Q: What is the target, and where is the site?

A: It is NAD kinase from Chloroflexota, possibly a single domain of the enzyme that phosphorylates NAD. The site spans helices, strands and loops, mixing charged and hydrophobic side chains.

Q: Here is the target sequence: MTGQMMKRVGLVCHPKIDAAHRLAQAATDRLAGLGISAWSGSAWQEKELLERLKGTDLLISLGGDGTLVRLARLTAGADTPILGVNLGRVGFLAELQPDQVIDSLPALAEGRFWLEERMMLRASLEQDGRSAEQNATHAHQFEAINEVVVSRGRVARIVRIAAHVDGQYLTTYAADGLIVATPTGSTAYALAAGGPILNPQLANLVVVPIAPHLTVDTALVLPARARVRLVLSCEEEGTLTVDGQVDHPLCNGDAVVVTASEHLCRLVRLGEHNYFYKTLMQKLK

And the starting design, a 94-residue helical minibinder: GGVLARLLREAARRLFRFMHRSGDSEEDFEEIEKLRDRIRDDDDKPEKRRMFETVAEFAKEYKDSDDEEDREDLRFELKGAFREFALYVRAEGS

In silico complex, binder last:
Amino acid sequence: MTGQMMKRVGLVCHPKIDAAHRLAQAATDRLAGLGISAWSGSAWQEKELLERLKGTDLLISLGGDGTLVRLARLTAGADTPILGVNLGRVGFLAELQPDQVIDSLPALAEGRFWLEERMMLRASLEQDGRSAEQNATHAHQFEAINEVVVSRGRVARIVRIAAHVDGQYLTTYAADGLIVATPTGSTAYALAAGGPILNPQLANLVVVPIAPHLTVDTALVLPARARVRLVLSCEEEGTLTVDGQVDHPLCNGDAVVVTASEHLCRLVRLGEHNYFYKTLMQKLK
Amino acid sequence: GGVLARLLREAARRLFRFMHRSGDSEEDFEEIEKLRDRIRDDDDKPEKRRMFETVAEFAKEYKDSDDEEDREDLRFELKGAFREFALYVRAEGS
């Protein structure tokens, strides 16, 4: 849905980056000159953000990758596109550097951009003898742009994770944890754990063990339709970690069901559709 | 090949445990420092060493931080710095 007349823009700032707030003010002034209203807010004020999201045509993330990742999760159901501005370490999500923002606003106003759809994951808990479907509330469901991780908790012991794909037992990992990542997340924790680099425009699940001990240690790339069920066995406590930002405790016997989310993250791009390989090569230097 | 890949996976494990406090933080930090010492220099490529020094610097800032918002930011900086290091190493084929 590119090329629509832009009327309202949300400028979502990391609350502790002064440069983000200054850039938000400058962008607000420039947008006003283009006949576009703007609001500014914090990625850490979820309720206020979601209320202001109504009627918003574009979100501009002013922070690092963490701000953008948080924003993507918070707005997963809204379909509002996100333009990432890099006020931190360069990753694969941001589109603009800070000094490019003001000069890019006219092109954005004219609809001169394309939308890159990034797959998201849904993780659903199975606890207390209830299936993921019976526990389908937001308190038991999590959205992720990069990955979810089932892992040991604070006690320094490995866990056992029985993995099933589409109802078929795959194996039991004895490891520190197990990553289920999107193609976007293939360059995040999954990469560090030894997983493959995937083009972020793909639709796949990637399963990567963290420090496996005497069990399968290779990454698996699964089709987007796969339903991955992970059953935790632990003596103490386990943890479900979402995008490295949300932690949820798990008990022995709990399961996590991971699927592709029905929601996509829509990133605004101003450059060529094949930008990923150039960005990758720049990071390899 | 297999030696460096194994070292990278061990570093990732230590960083993950460290960032989420899912182990002994002092031990994990010490292992990150040991990995820094083990990183091989190319005669003409000091960038690999510098990239991992950046990882170690963010790890120290994270270790010293008391503010959760700062720690969340530092986790992403750590992941980003390590990503750049890992990509560089994989591109060299070493």
């Amino acid at each position: 849905m590119t090329g629509q007349m832009m009327k309202r823009v949300g400028l979502v700032c990391h609350p502790k980056i002064d440069a983000a707030h200054r850039l938000a003010q400058a962008a607000t002034d420039r947008l006003a000159g283009l006949g576009i209203s703007a609001w500014s807010g914090s990625a850490w004020q979820e309720k206020e953000l979601l209320e202001r999201l109504k009627g918003t045509d574009l979100l501009i993330s002013l922070g690092g990758d963490g701000t953008l990742v948080r924003l993507a999760r918070l707005t997963a159901g809204a379909d509002t596109p996100i333009l990432g501005v890099n006020l931190g370490r360069v990753g694969f999500l941001a589109e603009l550097q800070p000094d490019q923002v003001i000069d890019s606003l006219p092109a954005l106003a004219e609809g001169r951009f394309w939308l890159e759809e990034r797959m998201m994951l849904r993780a659903s808990l199975e606890q207390d003898g209830r299936s993921a479907e019976q526990n389908a509330t937001h308190a038991h469901q999590f959205e992720a742009i990069n990955e979810v991780v089932v892992s040991r908790g604070r006690v320094a012991r490995i866990v056992r994770i029985a993995a099933h794909v589409d109802g078929q037992y795959l194996t039991t990992y004895a490891a520190d944890g197990l990553i289920v990542a999107t193609p976007t997340g293939s360059t995040a924790y999954a990469l560090a754990a030894g997983g493959p680099i995937l083009n972020p425009q793909l639709a796949n699940l990637v399963v990567v063990p963290i420090a496996p001990h005497l069990t399968v240690d290779t990454a698996l790339v699964l089709p987007a339709r796969a339903r991955v069920r992970l059953v935790l066995s632990c003596e103490e406590e386990g943890t479900l970690t979402v995008d490295g930002q949300v932690d949820h405790p798990l008990c022995n016997g709990d399961a996590v069901v991971v699927t592709a989310s029905e929601h996509l993250c829509r990133l605004v791009r101003l450059g060529e559709h094949n930008y990923f390989y150039k960005t990758l090569m720049q990071k390899l230097k | 090949g297999g030696v460096l890949a194994r070292l990278l996976r061990e570093a990732a494990r230590r960083l993950f445990r460290f960032m989420h406090r899912s182990g002994d933080s002092e031990e994990d930090f010490e292992e990150i420092e040991k990995l820094r010492d083990r990183i091989r220099d190319d005669d003409d490529k000091p960038e690999k060493r510098r990239m991992f020094e950046t990882v170690a610097e963010f790890a120290k800032e994270y270790k010293d931080s008391d503010d959760e918002e700062d720690r969340e930011d530092l986790r992403f900086e750590l992941k980003g710095a390590f990503r750049e290091f890992a990509l560089y190493v994989r591109a060299e084929g070493s």

How should I read the trials?

A: Each makes substitutions in the binder and is compared with the baseline, the best design so far. All structures and outcomes are computed predictions, untested by experiment.

Q: With Glu77 to Phe and Ala81 to Trp, is the predicted binder stronger or weaker?

A: Much weaker. Both sit in helix 4, where Glu77 forms a salt bridge with the target's Arg89 and Ala81 grazes it. Aromatic rings cannot replace that charge pairing, a possible cause, though the variant has no reliable pose to inspect.

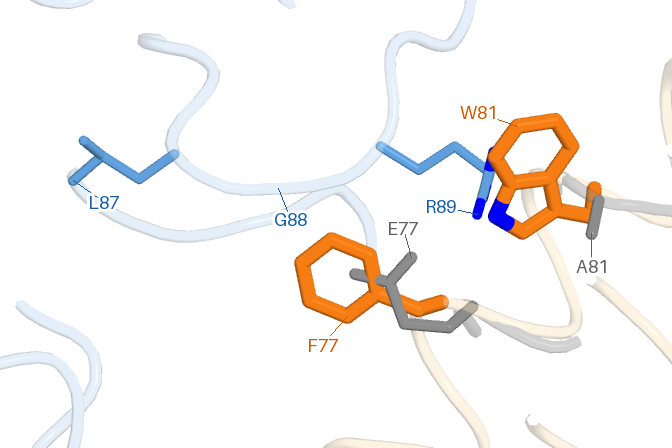
Glu77 to Phe and Ala81 to Trp, overlaid on the earlier pose near Arg89, with old side chains gray, new ones orange and target residues blue. The close-ups each come from a single predicted structure, whose polar contacts are dashed; a bond that most other predictions lack is treated as absent in the text.

Q: Are Arg9 to Val, Gly23 to Tyr and Ala81 to Glu bad news for binding?

A: Yes, predicted binding suffers badly. Arg9 in helix 1 and Gly23 in a loop have no steady target contact, and Ala81 only brushes the target's Arg89. The variant's placement is uncertain, and the old contacts don't explain the drop.

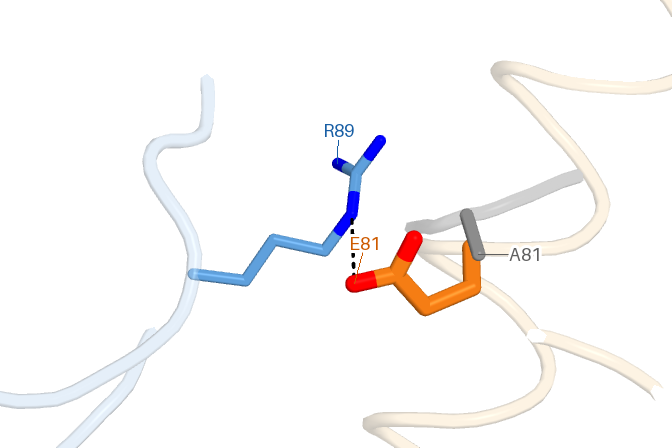
Ala81 to Glu, with the target's Arg89.

Q: Briefly: Arg17 to Tyr, Glu72 to His and Arg75 to Lys?

A: They impair predicted binding, leaving no dependable pose. Arg17 lies against the target's like-charged Arg152. Glu72 pairs with the target's Arg70 and hydrogen-bonds to Gln245, while Arg75 bonds to the Gly244 backbone. Disturbing these helix 4 links may outweigh any relief from repulsion.

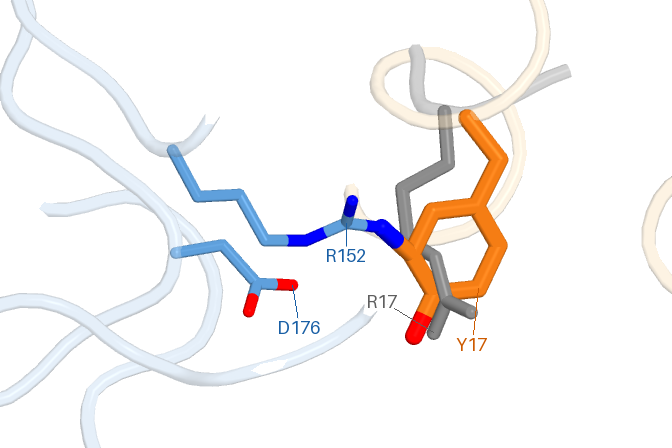
Arg17 to Tyr, with the target's Arg152 and Asp176.

Q: How would Asp67 to Glu, Glu69 to Gln and Ala91 to Val fare against the baseline?

A: Likely far worse. Loop residue Asp67 and nearby Glu69 both form salt bridges with the target's Lys16, and Ala91 rests on its Leu284. The substitutions lengthen one acid, neutralize the other and add bulk, but without a credible pose the cause is unclear.

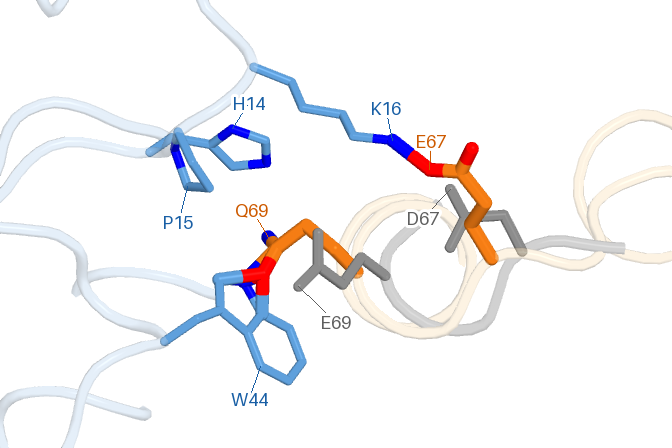
Glu69 to Gln and Asp67 to Glu, near the target's Lys16 and Trp44.

Q: Do Glu47 to Met, Phe82 to Tyr and Glu84 to Asn make a stronger or weaker binder?

A: Much weaker, in the prediction, with no settled pose. Glu47 in helix 3 has no steady target contact, and Glu84 skims the target's Val90 and Lys283. Phe82 lies against the target's Ala192, where an added hydroxyl might be poorly accommodated.

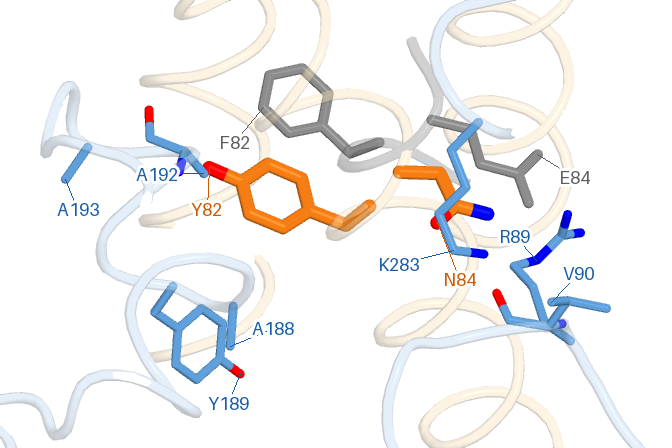
Glu84 to Asn and Phe82 to Tyr, overlaid on the earlier pose near the target's Val90, Ala192 and Lys283.

Q: Is it bad news to change Arg9 to Asn, Asp73 to Tyr and Arg90 to Leu?

A: Yes, predicted binding suffers. Position 9 still lacks a steady contact. Tyr73 touches the target's His14 but loses Asp73's hydrogen bond to it. Leu90 touches the target's Leu191 but loses arginine's bonds to the Leu191 and Gly195 backbone. The binder's Leu87 gains contact with Phe92, yet packing apparently cannot replace those polar links.

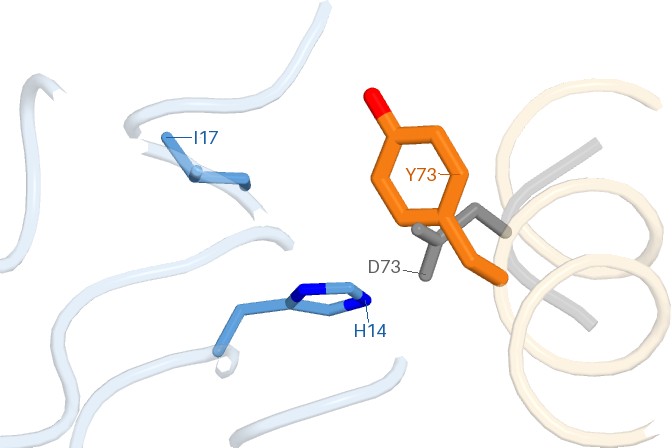
Asp73 to Tyr, with the target's His14 and Ile17.

Q: In short, what do His20 to Phe and Leu87 to His do?

A: They sharply impair predicted binding, and the pose is unresolved. Loop residue His20 rests on the target's Thr241, and Leu87 in helix 4 nestles against its Leu191, Leu280 and Leu284. A polar histidine plausibly suits that leucine patch poorly, though Phe20 could also contribute.

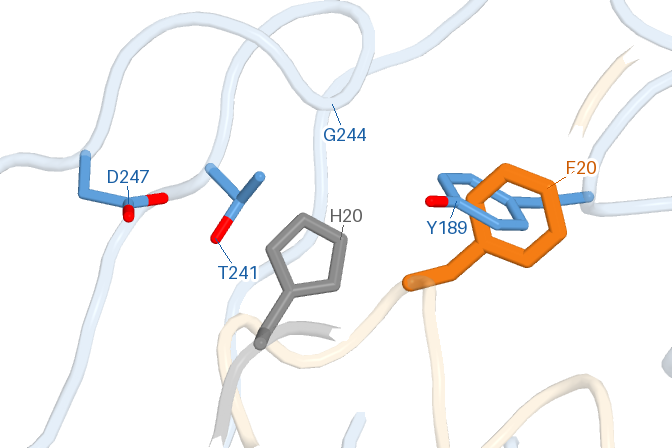
His20 to Phe, overlaid on the earlier pose near the target's Tyr189 and Thr241.

Q: How would a binder carrying Arg17 to Asn, Ala81 to Gln and Arg83 to Trp compare?

A: Likely far worse than the baseline, with no trustworthy placement. Arg17 and Ala81 neighbor the target's Arg152 and Arg89, respectively. Arg83 pairs with the target's Asp65, bonds to the Thr187 backbone and lies along Phe92 and Leu191. Tryptophan probably cannot reproduce that mix of charge and reach.

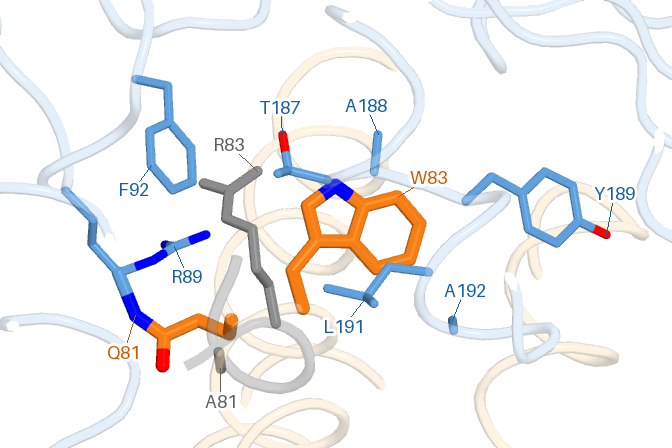
Arg83 to Trp and Ala81 to Gln, near the target's Arg89, Phe92, Thr187 and Leu191.

Q: Stronger or weaker with Phe16 to Leu, Glu69 to Asn and Glu72 to Gly?

A: Stronger, by prediction, so this becomes the baseline. The pose shifts. Leu16 in helix 1 only grazes the target's Tyr189, giving up phenylalanine's broader packing, and Gly72 gives up the salt bridge to the target's Arg70. That arginine now hydrogen-bonds with the binder's Asn69 and pairs with its Asp73.

Binder positions 67 and 69 lose their bridges to the target's Lys16, but Asn69 stays against its Trp44, which Asp70 and Asp73 now contact too. Smaller side chains may permit this reseating, though none can be credited alone.

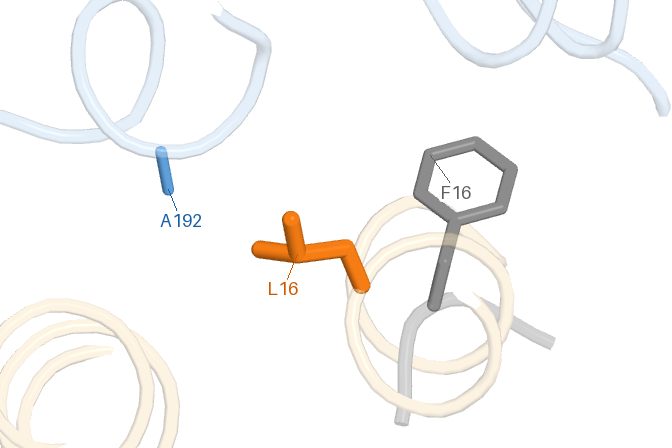
Phe16 to Leu near the target's Ala192, with the old binder overlaid on the new pose.

Q: Are His20 to Gln and Asp70 to Glu bad news?

A: Yes, binding is expected to suffer. Gln20 trades packing on the target's Asp176 and Ile210 for a hydrogen bond to the Arg152 backbone. Glu70 keeps the salt bridge to the target's Lys16 and contact with Trp44, but no longer packs against the lysine. The binder's Glu77 also loses a backbone bond to Arg89. A looser fit may be responsible.

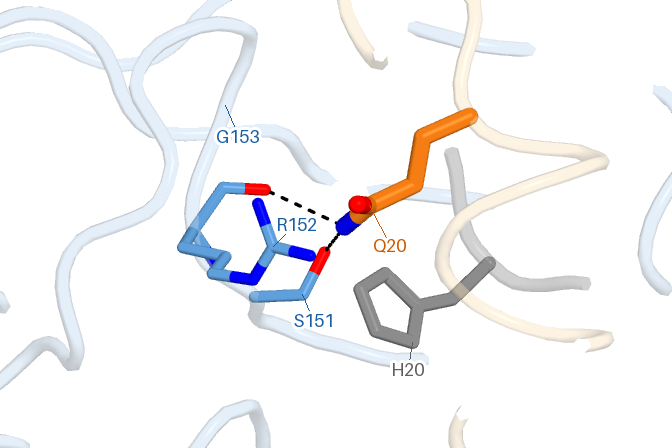
His20 to Gln near the target's Ser151 and Arg152, with the old binder overlaid on the new pose.

Q: Briefly: Leu8 to His, Ser22 to Glu and Lys79 to Ile?

A: They improve predicted binding, and all are carried forward. His8 brushes the target's Ala192, where leucine had no steady contact. In the loop, Glu22 turns a glancing contact with the target's Arg154 into a salt bridge. Ile79 sits against the target's Tyr189, which lysine only skimmed. Complementary charge and hydrophobic fit could both help, despite the binder's Arg83 nearing the like-charged Arg89.

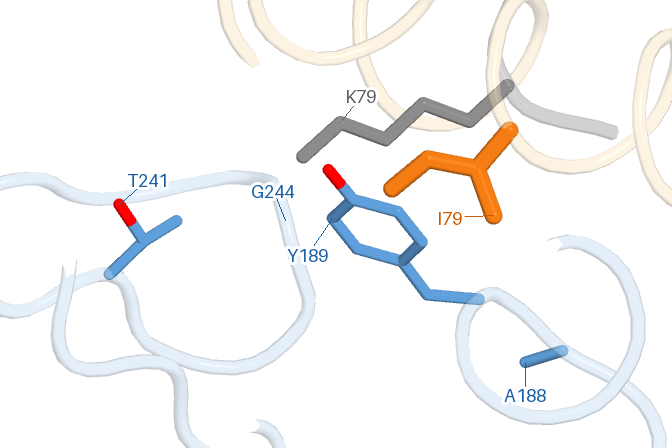
Lys79 to Ile, with the target's Ala188, Tyr189 and Thr241.

Q: How would Arg6 to Asp and Asp44 to Ala fare?

A: Likely better than the baseline, which they replace. Neither position, in helix 1 and a loop, steadily touches the target before or after. The binder's Arg17 gains packing with Arg152, and its Arg83 with Ala192, but any effect is indirect and the contacts don't explain it.

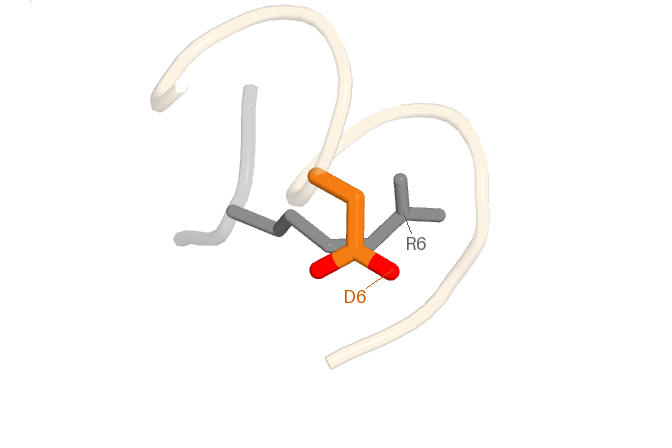
Arg6 to Asp, with no target residue close enough to draw.

Q: Would Ile79 to Trp, Arg83 to Phe and Arg90 to Trp give a stronger or weaker binder?

A: Much weaker, as modelled. Trp79 still contacts the target's Tyr189. Phe83 packs on the target's Ala188, Tyr189 and Ala192, but loses Phe92, Leu191 and the Thr187 backbone bond. Trp90 drops the bond to the target's Leu191 backbone and just grazes Leu284. The binder's His8 and Arg75 also lose backbone bonds. Salt bridges gained elsewhere apparently cannot compensate.

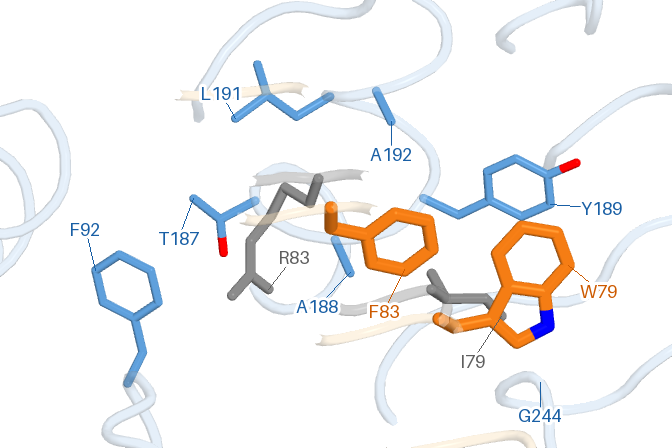
Arg83 to Phe and Ile79 to Trp, with the target's Phe92, Thr187, Tyr189 and Ala192.

Q: Do Arg21 to Glu, Asn69 to Asp and Phe76 to Asn spell bad news?

A: Yes, computed binding suffers. Glu21 and Asp69 gain salt bridges to the target's Arg152 and Arg70, respectively. However, Phe76 covers the target's Asp65, Gly66, Val69 and Gln245, whereas Asn76 keeps only Gly66 and bonds to the Asp243 backbone. The pose shifts, and losing the ring may cost more than the charges return.

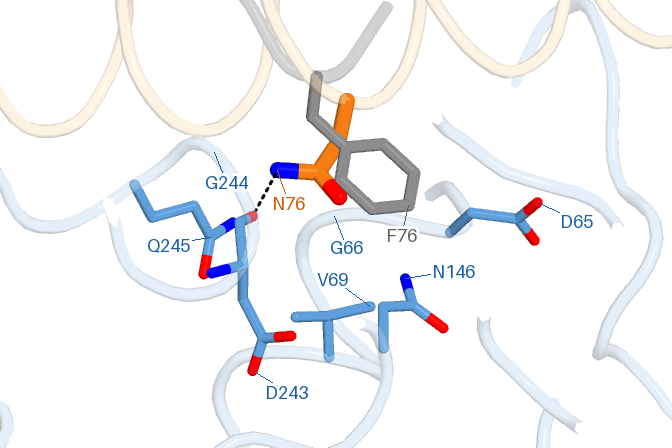
Phe76 to Asn, with the target's Gly66, Val69, Asp243 and Gln245.

Q: In brief, Asp24 to Phe, Arg75 to Gln and Glu84 to Asp?

A: They impair predicted binding. Phe24 loses a faint loop contact with the target's Arg154. Gln75 touches the target's Gly244 but lacks arginine's backbone bond there and its salt bridge to Asp247, a plausible cost. The shorter Asp84 switches partner from the target's Lys283 to Arg89.

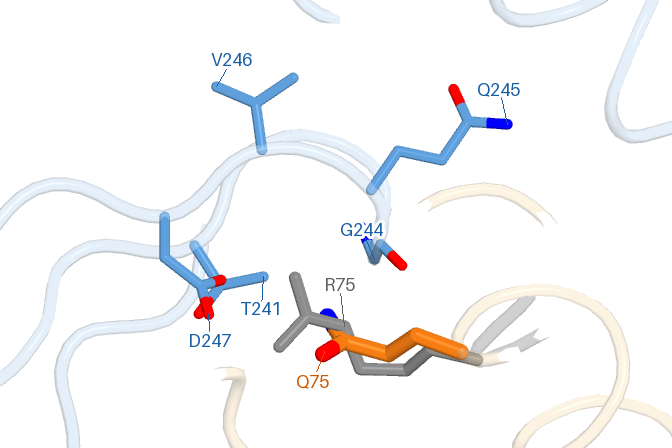
Arg75 to Gln, with the target's Gly244 and Asp247.

Q: Which design is best overall?

A: The baseline reached with Arg6 to Asp and Asp44 to Ala, which also carries His8, Leu16, Glu22, Asn69, Gly72 and Ile79. It is predicted to be far better than the start, with a confidently modelled interface.

Its sequence is: GGVLADLHREAARRLLRFMHREGDSEEDFEEIEKLRDRIRDDDAKPEKRRMFETVAEFAKEYKDSDDENDRGDLRFELIGAFREFALYVRAEGS

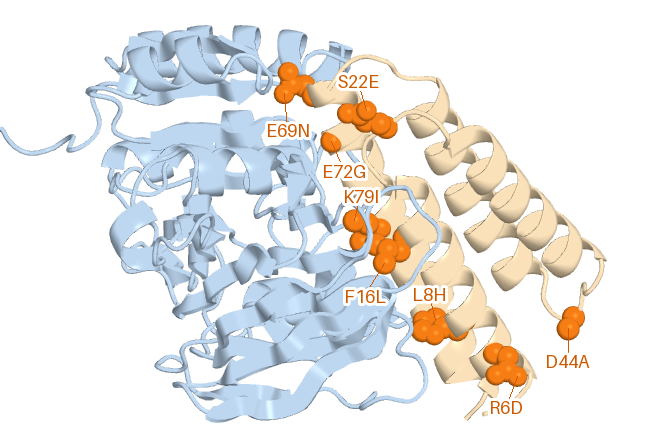
The final complex, with the target pale blue, the binder pale orange and side chains that differ from the start as orange spheres.

Q: What does this target want from a binder?

A: The predictions favor an interface carried by helix 4, though grouped substitutions make each preference an inference. Polar Asn69 and acidic Asp70 and Asp73 suit the target's His14, Lys16, Trp44 and Arg70. Hydrophobic Phe76, Ile79, Phe82 and Leu87 cover its Val69, Tyr189, Ala192 and Leu284, respectively. Arginines at binder positions 75, 83 and 90 reach the target's backbone at Gly244, Thr187 and Leu191. Helix 1 adds Leu16 against the target's Ile210 and His8 bonding to the Ala192 backbone.

The predictions argue against replacing those arginines, putting polar side chains at binder positions 76 or 87, or trading hydrogen bonds for bulk. Extra salt bridges alone do not assure better predicted binding.